Designing a minibinder for endoribonuclease YbeY

The target is endoribonuclease YbeY from a Spirochaetaceae bacterium.

Target sequence: MNSVDVTVDDDPDDAPEAAAVARFADTVLQELGIKNWELSLTLCGDRRMKTLNREFRDRDETTDVLSFSQLEGDRPPPVHGTEEEHTVFAGDIVVCLPHARRNAIQFGVDAEEEVKRLIVHGVLHLAGYEHGDNSSEQPMLREQERLVSRLTEERLT

Starting binder: MSEERRRELRRLFEEIFEELRRQGLARVVSEDDEIVVIEIEAEVYRKYLDLRLIFRGLWAYIYRKDGKYTLYVVKR

Here is the predicted structure of the unmutated complex.
Amino acid sequence: MNSVDVTVDDDPDDAPEAAAVARFADTVLQELGIKNWELSLTLCGDRRMKTLNREFRDRDETTDVLSFSQLEGDRPPPVHGTEEEHTVFAGDIVVCLPHARRNAIQFGVDAEEEVKRLIVHGVLHLAGYEHGDNSSEQPMLREQERLVSRLTEERLT
Amino acid sequence: MSEERRRELRRLFEEIFEELRRQGLARVVSEDDEIVVIEIEAEVYRKYLDLRLIFRGLWAYIYRKDGKYTLYVVKR
């Protein structure tokens, strides 16, 4: 069983329904065979995203999505109660809704589809997929587009 | 992340953690020369994105059990 906690931060205009977003993200996790995850997903505006990107990525600009994994530390810790009965805090995904809308306009796609794509992208990063050489043949990019296509009927409203 | 930013995050972590300890919302579980192990009430850790991001820069491992998160924070 997974748990997706959705927060709307910085009061972005026309935010999707938090429950629908949580349901979509949970469906993505199920499609990937992921179990026992806690996932935090934040929908925010440009100002919040610029602040986060500056403070945690050393870039003074907005971006469309950030993910912060809690599963991939720099060294393995001593093992204490790490068996599969624990719920794992997978990390945080932050989506900038105004940036996603600008992306959608630029790419000629629906705004809702772009938001779904960014959510899928964030989940795949937390799941350990890599986007190494920016090749369209990378497993992550193929899986991202497969999931977006498969889940096209899922609504965020 | 720059070394200066890491030092700033550590100062923020220490301030926040001490306040949480004073409120009974966090504690030190164990500590040696390299690692301090802390517990934080799960509802507190889940509520604040900035808290999680500050702490993320400093821990090596995290898990949740019995309504608390346990974090292994590297001391260097």

All structures and binding outcomes here are computed, not measured.

Trial 1. Y45F appears to improve predicted binding greatly. In the binder's second helix, tyrosine only grazes target Q70, whereas phenylalanine settles against target F89. Binder I62 and I64's predecessor R64, on the third strand, gain backbone hydrogen bonds to target F89 and T87, while binder R5 loses contacts with target E55. Shedding the hydroxyl probably lets the ring sit in a nonpolar spot and the strands pair. This becomes the working design.

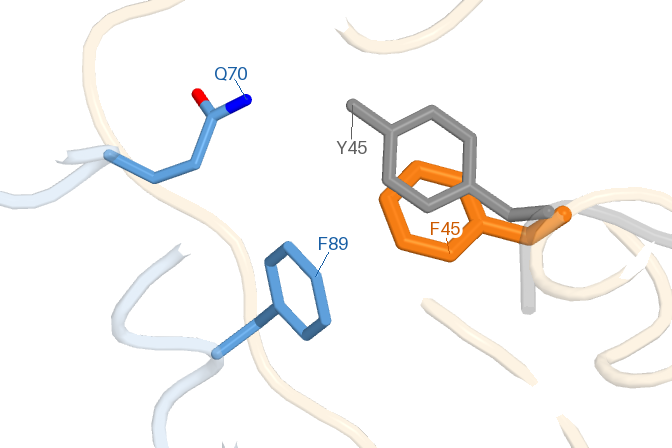
Y45F near target Q70 and F89, with the old side chain gray, the new one orange and target residues blue. Here and below, any dashes link polar atoms that lie close in one sampled model; a bond that most other predictions lack is treated as absent in the text.

Trial 2. The predicted effect of L12R on binding is detrimental. The first-helix leucine has no steady target contact, and arginine adds a salt bridge to target E55. That gain does not explain the decline; perhaps leucine supports the binder's own fold. L12 stays.

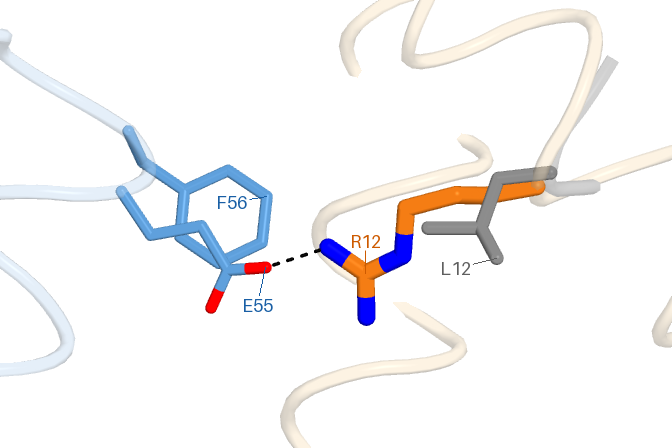
L12R near target E55 and F56, with the old binder laid onto the new pose.

Trial 3. Following Y63T, the target should be bound about as well as by the working design. Both side chains rest against target H86 from the third strand, so the ring seems dispensable in this setting. The mutation is not carried forward.

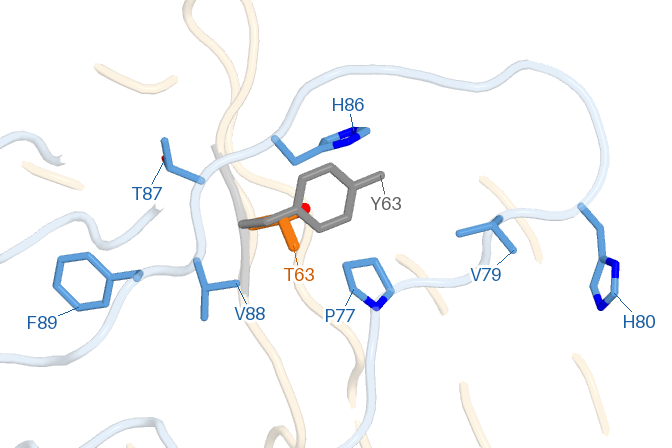
Y63T among target P77, H80, H86 and V88.

Trial 4. Per the model, binding after F45Y, L49F and Y61I drops sharply. Before the change, binder F45 meets target F89, binder L49 in the third helix meets target D92, and binder Y61 in the third strand meets target P77 and V88. Afterward the binder cannot be placed reliably. Undoing the first trial plausibly contributes, but the effects cannot be separated, and all three are dropped.

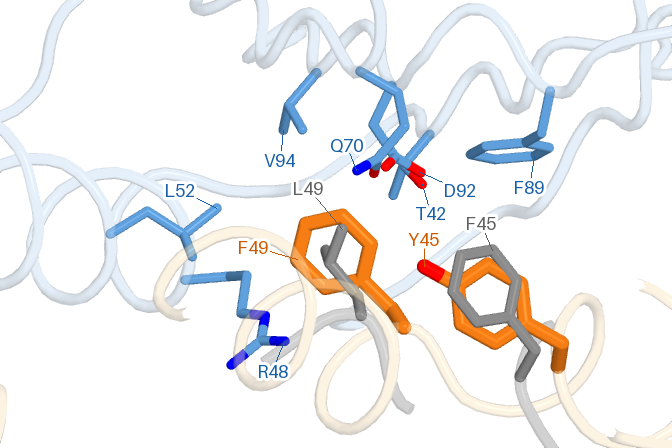
L49F and F45Y with target T42, R48, L52, F89 and D92.

Trial 5. For K65N, the computed verdict is neutral for binding. The lysine, on the third strand, has no steady partner, and asparagine merely brushes target H86. Contact with target V88 passes from binder Y61 to Y63, apparently an even trade. K65 stays.

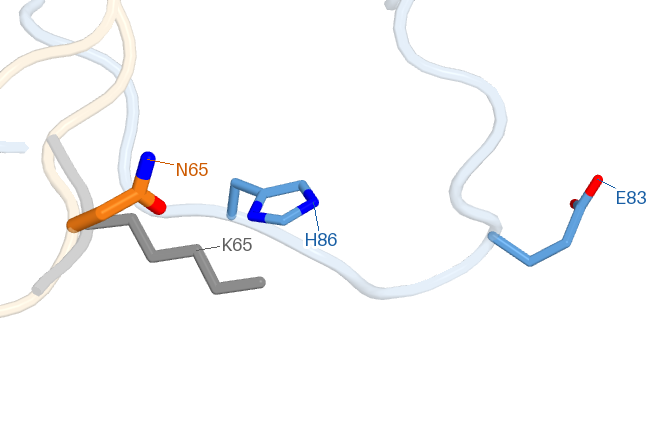
K65N beside target E83 and H86.

Trial 6. Together, L53F, R56H and K65E appear to impair predicted binding severely. In the third helix, F53 keeps target F56 and F68 but trades D92 for L52, and binder H56 gives up the arginine's packing against target Q70. Binder E65 reaches target H80 and H86, yet binder I54 and Y61 lose target F56 and P77, respectively. A bulkier residue 53 may shift the helix, though no mutation is isolated. None is kept.

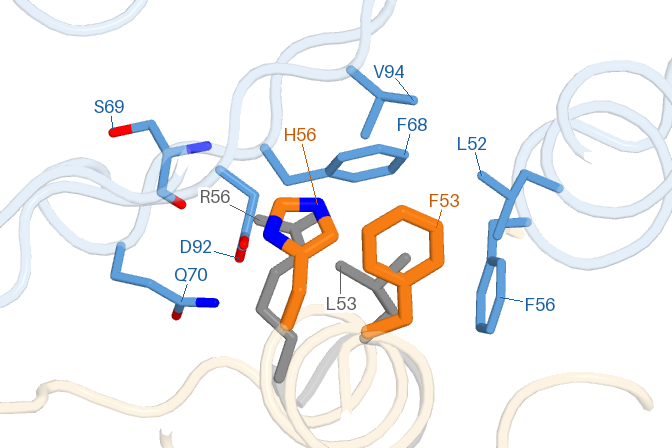
L53F and R56H with target L52, F56, F68, Q70 and D92.

Trial 7. The predicted effect of R64I with T70I is favorable. On the third strand, I64 gives up a salt bridge to target E38 but lies against target E38, T87 and F89, preserving the backbone bond to T87. Binder Y63 also gains target P78 and V88. Binder position 70, on the fourth strand, has no steady contact either way. Nonpolar packing may be worth more here than an ion pair. Both mutations enter the working design.

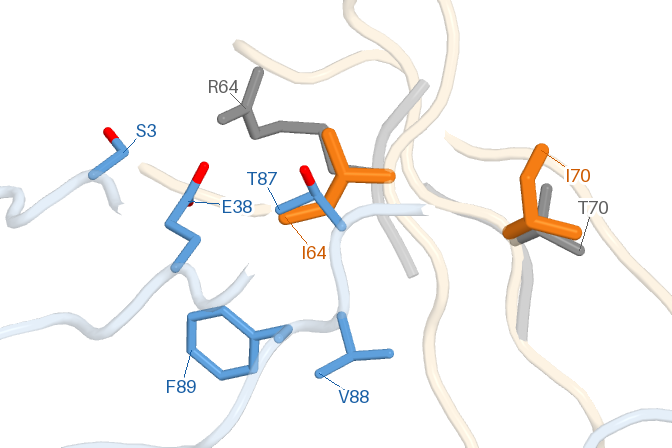
R64I and T70I with target E38, T87, V88 and F89.

Trial 8. Following L53I, the target is expected to be bound less well. Isoleucine still meets target F56 and F68 but no longer reaches D92, and binder Y63 slips off target P78. Branching next to the backbone probably suits both this site and the helix less than leucine's shape does. L53 stays.

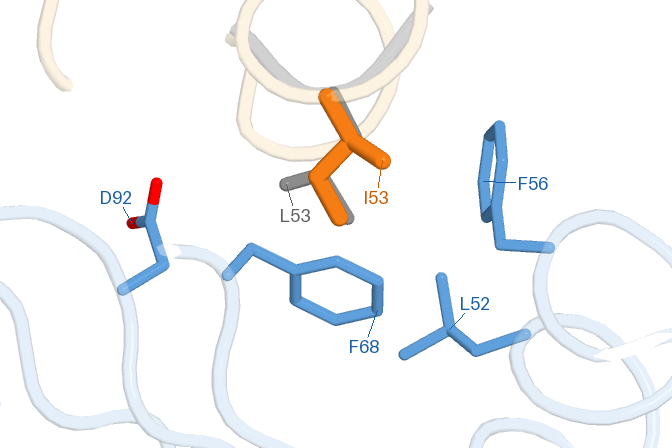
L53I facing target L52, F56, F68 and D92.

Trial 9. Modelled binding falls steeply after G57M and K65D. Neither position has a steady target contact before or after, but binder W59, Y63 and Y69 lose their packing against target Q70, P78 and F89, respectively. The cause looks indirect: methionine may need room that glycine did not in the third helix. Both are discarded.

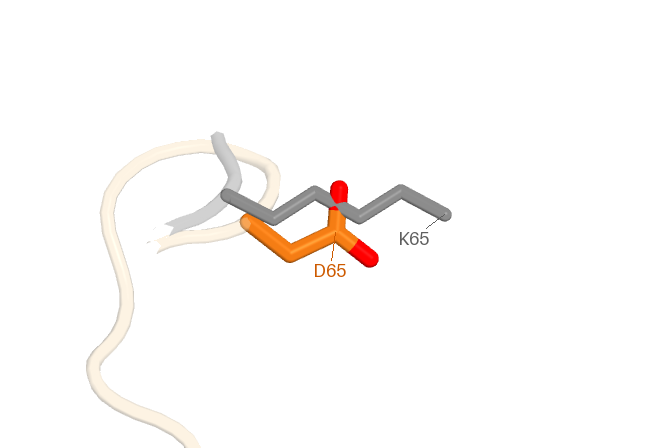
K65D, with no target residue close enough to draw.

Trial 10. For R56A with K65D, the predicted verdict is neutral. Binder R56 lies against target F68 and Q70, hydrogen-bonds to the S69 backbone and pairs with E72, but also sits near the like charge of target R57. Alanine only skims this patch, so relief from repulsion may offset the lost contacts. Binder D65 again has no partner, and its tolerance here points to G57M in the previous trial. The working design is unchanged.

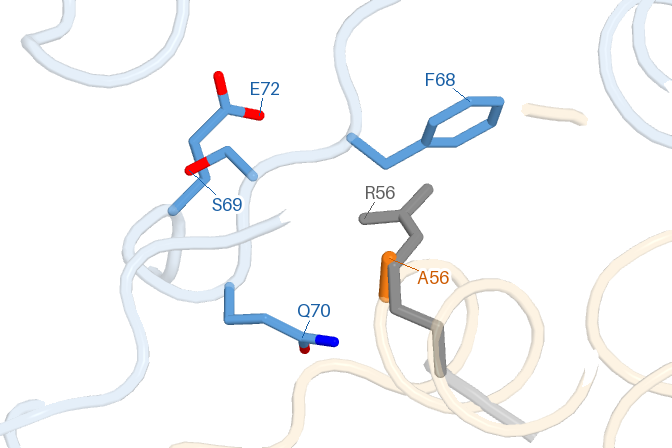
R56A beside target F68, S69, Q70 and E72.

Trial 11. I64R appears to weaken predicted binding. The salt bridge to target E38 returns, but packing against target E38, T87 and F89 disappears. Because binder I70 remains, this reversal isolates position 64 and supports a preference for a nonpolar side chain there. I64 stays.

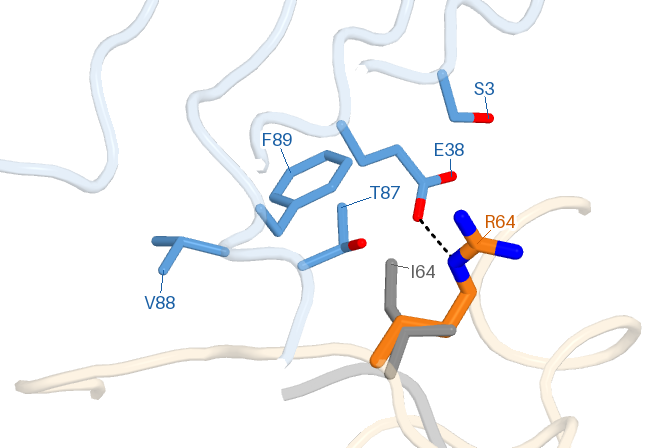
I64R with target E38, T87, V88 and F89.

Trial 12. The computed effect of S30A, R52S and Y61Q is strongly detrimental, and no dependable arrangement of the complex emerges. Binder S30, on the first strand, has no steady contact to lose. Binder R52, however, hydrogen-bonds to target S40, leans on F89 and pairs with D92, while binder Y61 engages target P78, V88 and H86. Losing either could be costly, and all three mutations are rejected.

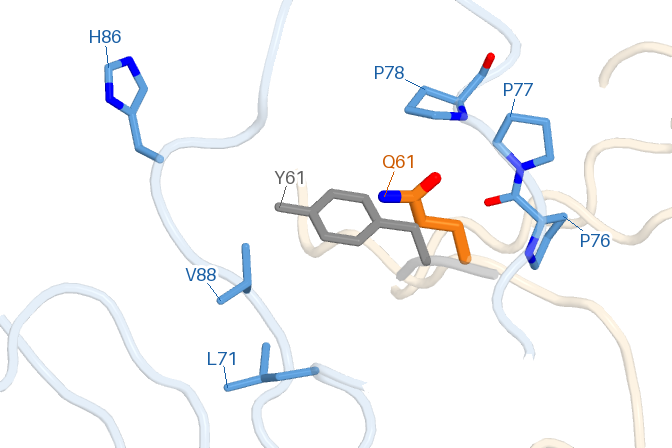
Y61Q among target P77, P78, H86 and V88.

Trial 13. Following R46K, the target is predicted to be held about as well as before. This second-helix residue swaps a salt bridge with target E38 for one with target D5, suggesting that either acid serves as a partner for its positive charge. R46 stays.

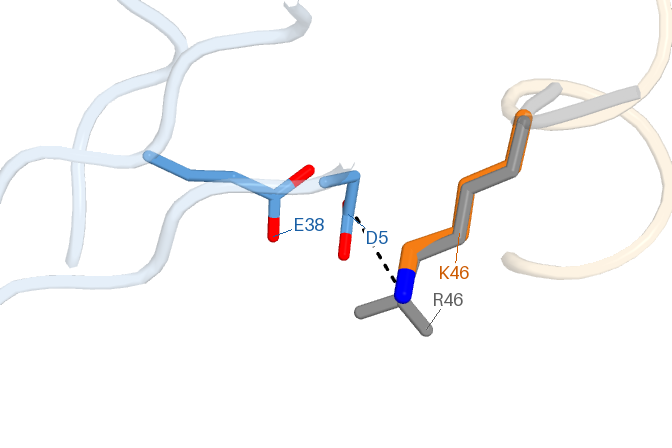
R46K with target D5 and E38.

Trial 14. Per the model, F45E sends binding far downward. The ring that lay against target F89 is gone, and the binder's position becomes uncertain. A carboxylate is costly to bury against an aromatic side chain; together with the tyrosine result, this suggests the position disfavors polar groups. F45 stays.

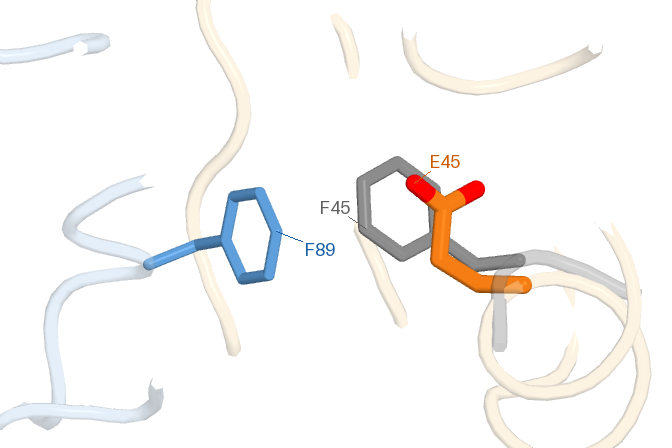
F45E beside target F89.

Trial 15. For I62K, the computed verdict is strongly destabilizing for binding. Isoleucine sits against target Q70 and F89 while its backbone pairs with F89; with lysine, no convincing complex is found. Introducing a charge here probably disrupts both the packing and the strand pairing. I62 stays.

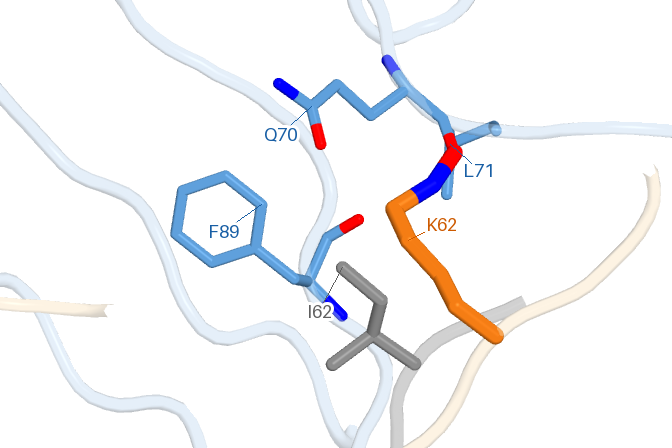
I62K with target Q70, L71 and F89.

Trial 16. L49Q, F55L and R56A, all in the third helix, appear to improve predicted binding greatly. Binder L49 lies against polar target T42 and D92, whereas glutamine hydrogen-bonds to target T42 and R48. Binder L55 newly grazes target Q70. Binder A56 loses the salt bridge to target E72 but escapes target R57 and keeps F68, and binder A56 and R52 both gain backbone hydrogen bonds to target Q70. Since R56A was neutral alongside K65D, better polar matching at 49 is an attractive explanation, but no variant isolates it. All three join the working design.

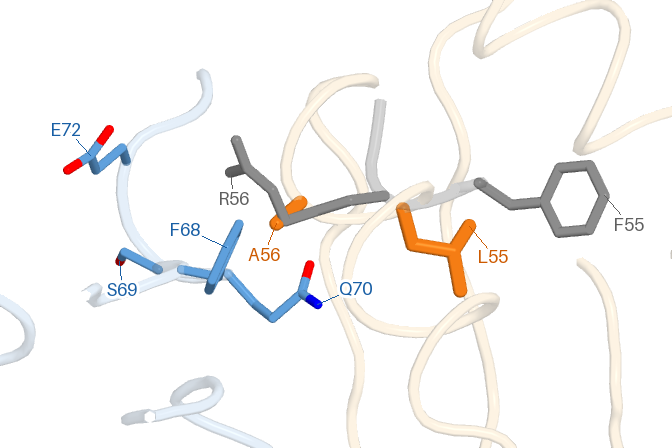
R56A and F55L with target F68, S69, Q70 and E72.

Trial 17. The predicted effect of Y61G, I62Y and I64K, all on the third strand, is severely detrimental. Glycine abandons target P77, V88 and H86. Binder Y62 keeps target Q70 and F89 and adds V88, but binder K64 exchanges its packing and the backbone bond to target T87 for a salt bridge with target E38. The strand pairing probably loosens, although blame cannot be apportioned. None is kept.

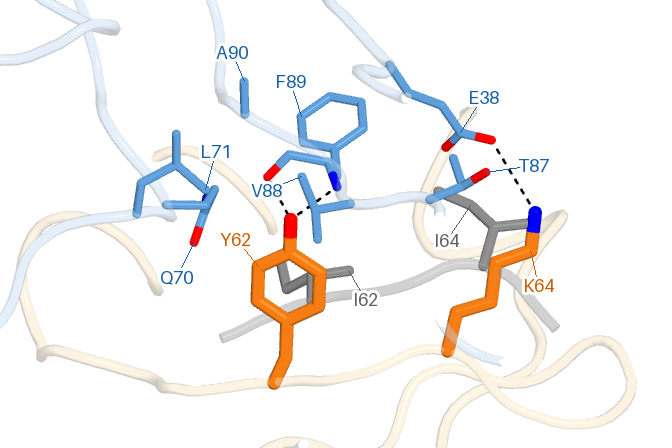
I62Y and I64K with target E38, Q70, T87, V88 and F89.

The best design overall comes from trial 16. It carries Y45F, L49Q, F55L, R56A, R64I and T70I, and is predicted to bind far better than the starting binder.

Final binder: MSEERRRELRRLFEEIFEELRRQGLARVVSEDDEIVVIEIEAEVFRKYQDLRLILAGLWAYIYIKDGKYILYVVKR

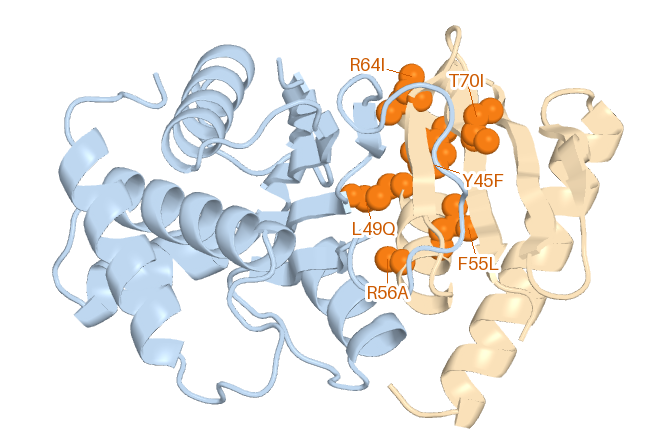
The final complex, with the target pale blue, the binder pale orange and side chains that differ from the start as orange spheres.

The predictions favor a binder that surrounds target F89 with nonpolar side chains: phenylalanine at 45 and isoleucine at 62 and 64, with the backbone of those isoleucines paired to target F89 and T87. Binder Y61 extends this surface to target P77, H86 and V88, though it was only ever changed alongside other residues.

Along the third helix, they favor leucine at 53 against target F56 and F68, with polar partners nearby: binder Q49 for target T42 and R48, and binder R52 for target S40 and D92. Alanine suffices at 56. The evidence for 49, 52 and 56 comes from combined mutations. Binder positions 46, 63 and 65 tolerate the single substitutions tried.

The predictions disfavor charge at binder positions 45, 62 and 64, a hydroxyl on the ring at 45, isoleucine at 53, arginine at 12 and probably bulk at 57. On this target, a new salt bridge is generally a poor exchange for a well-placed nonpolar side chain.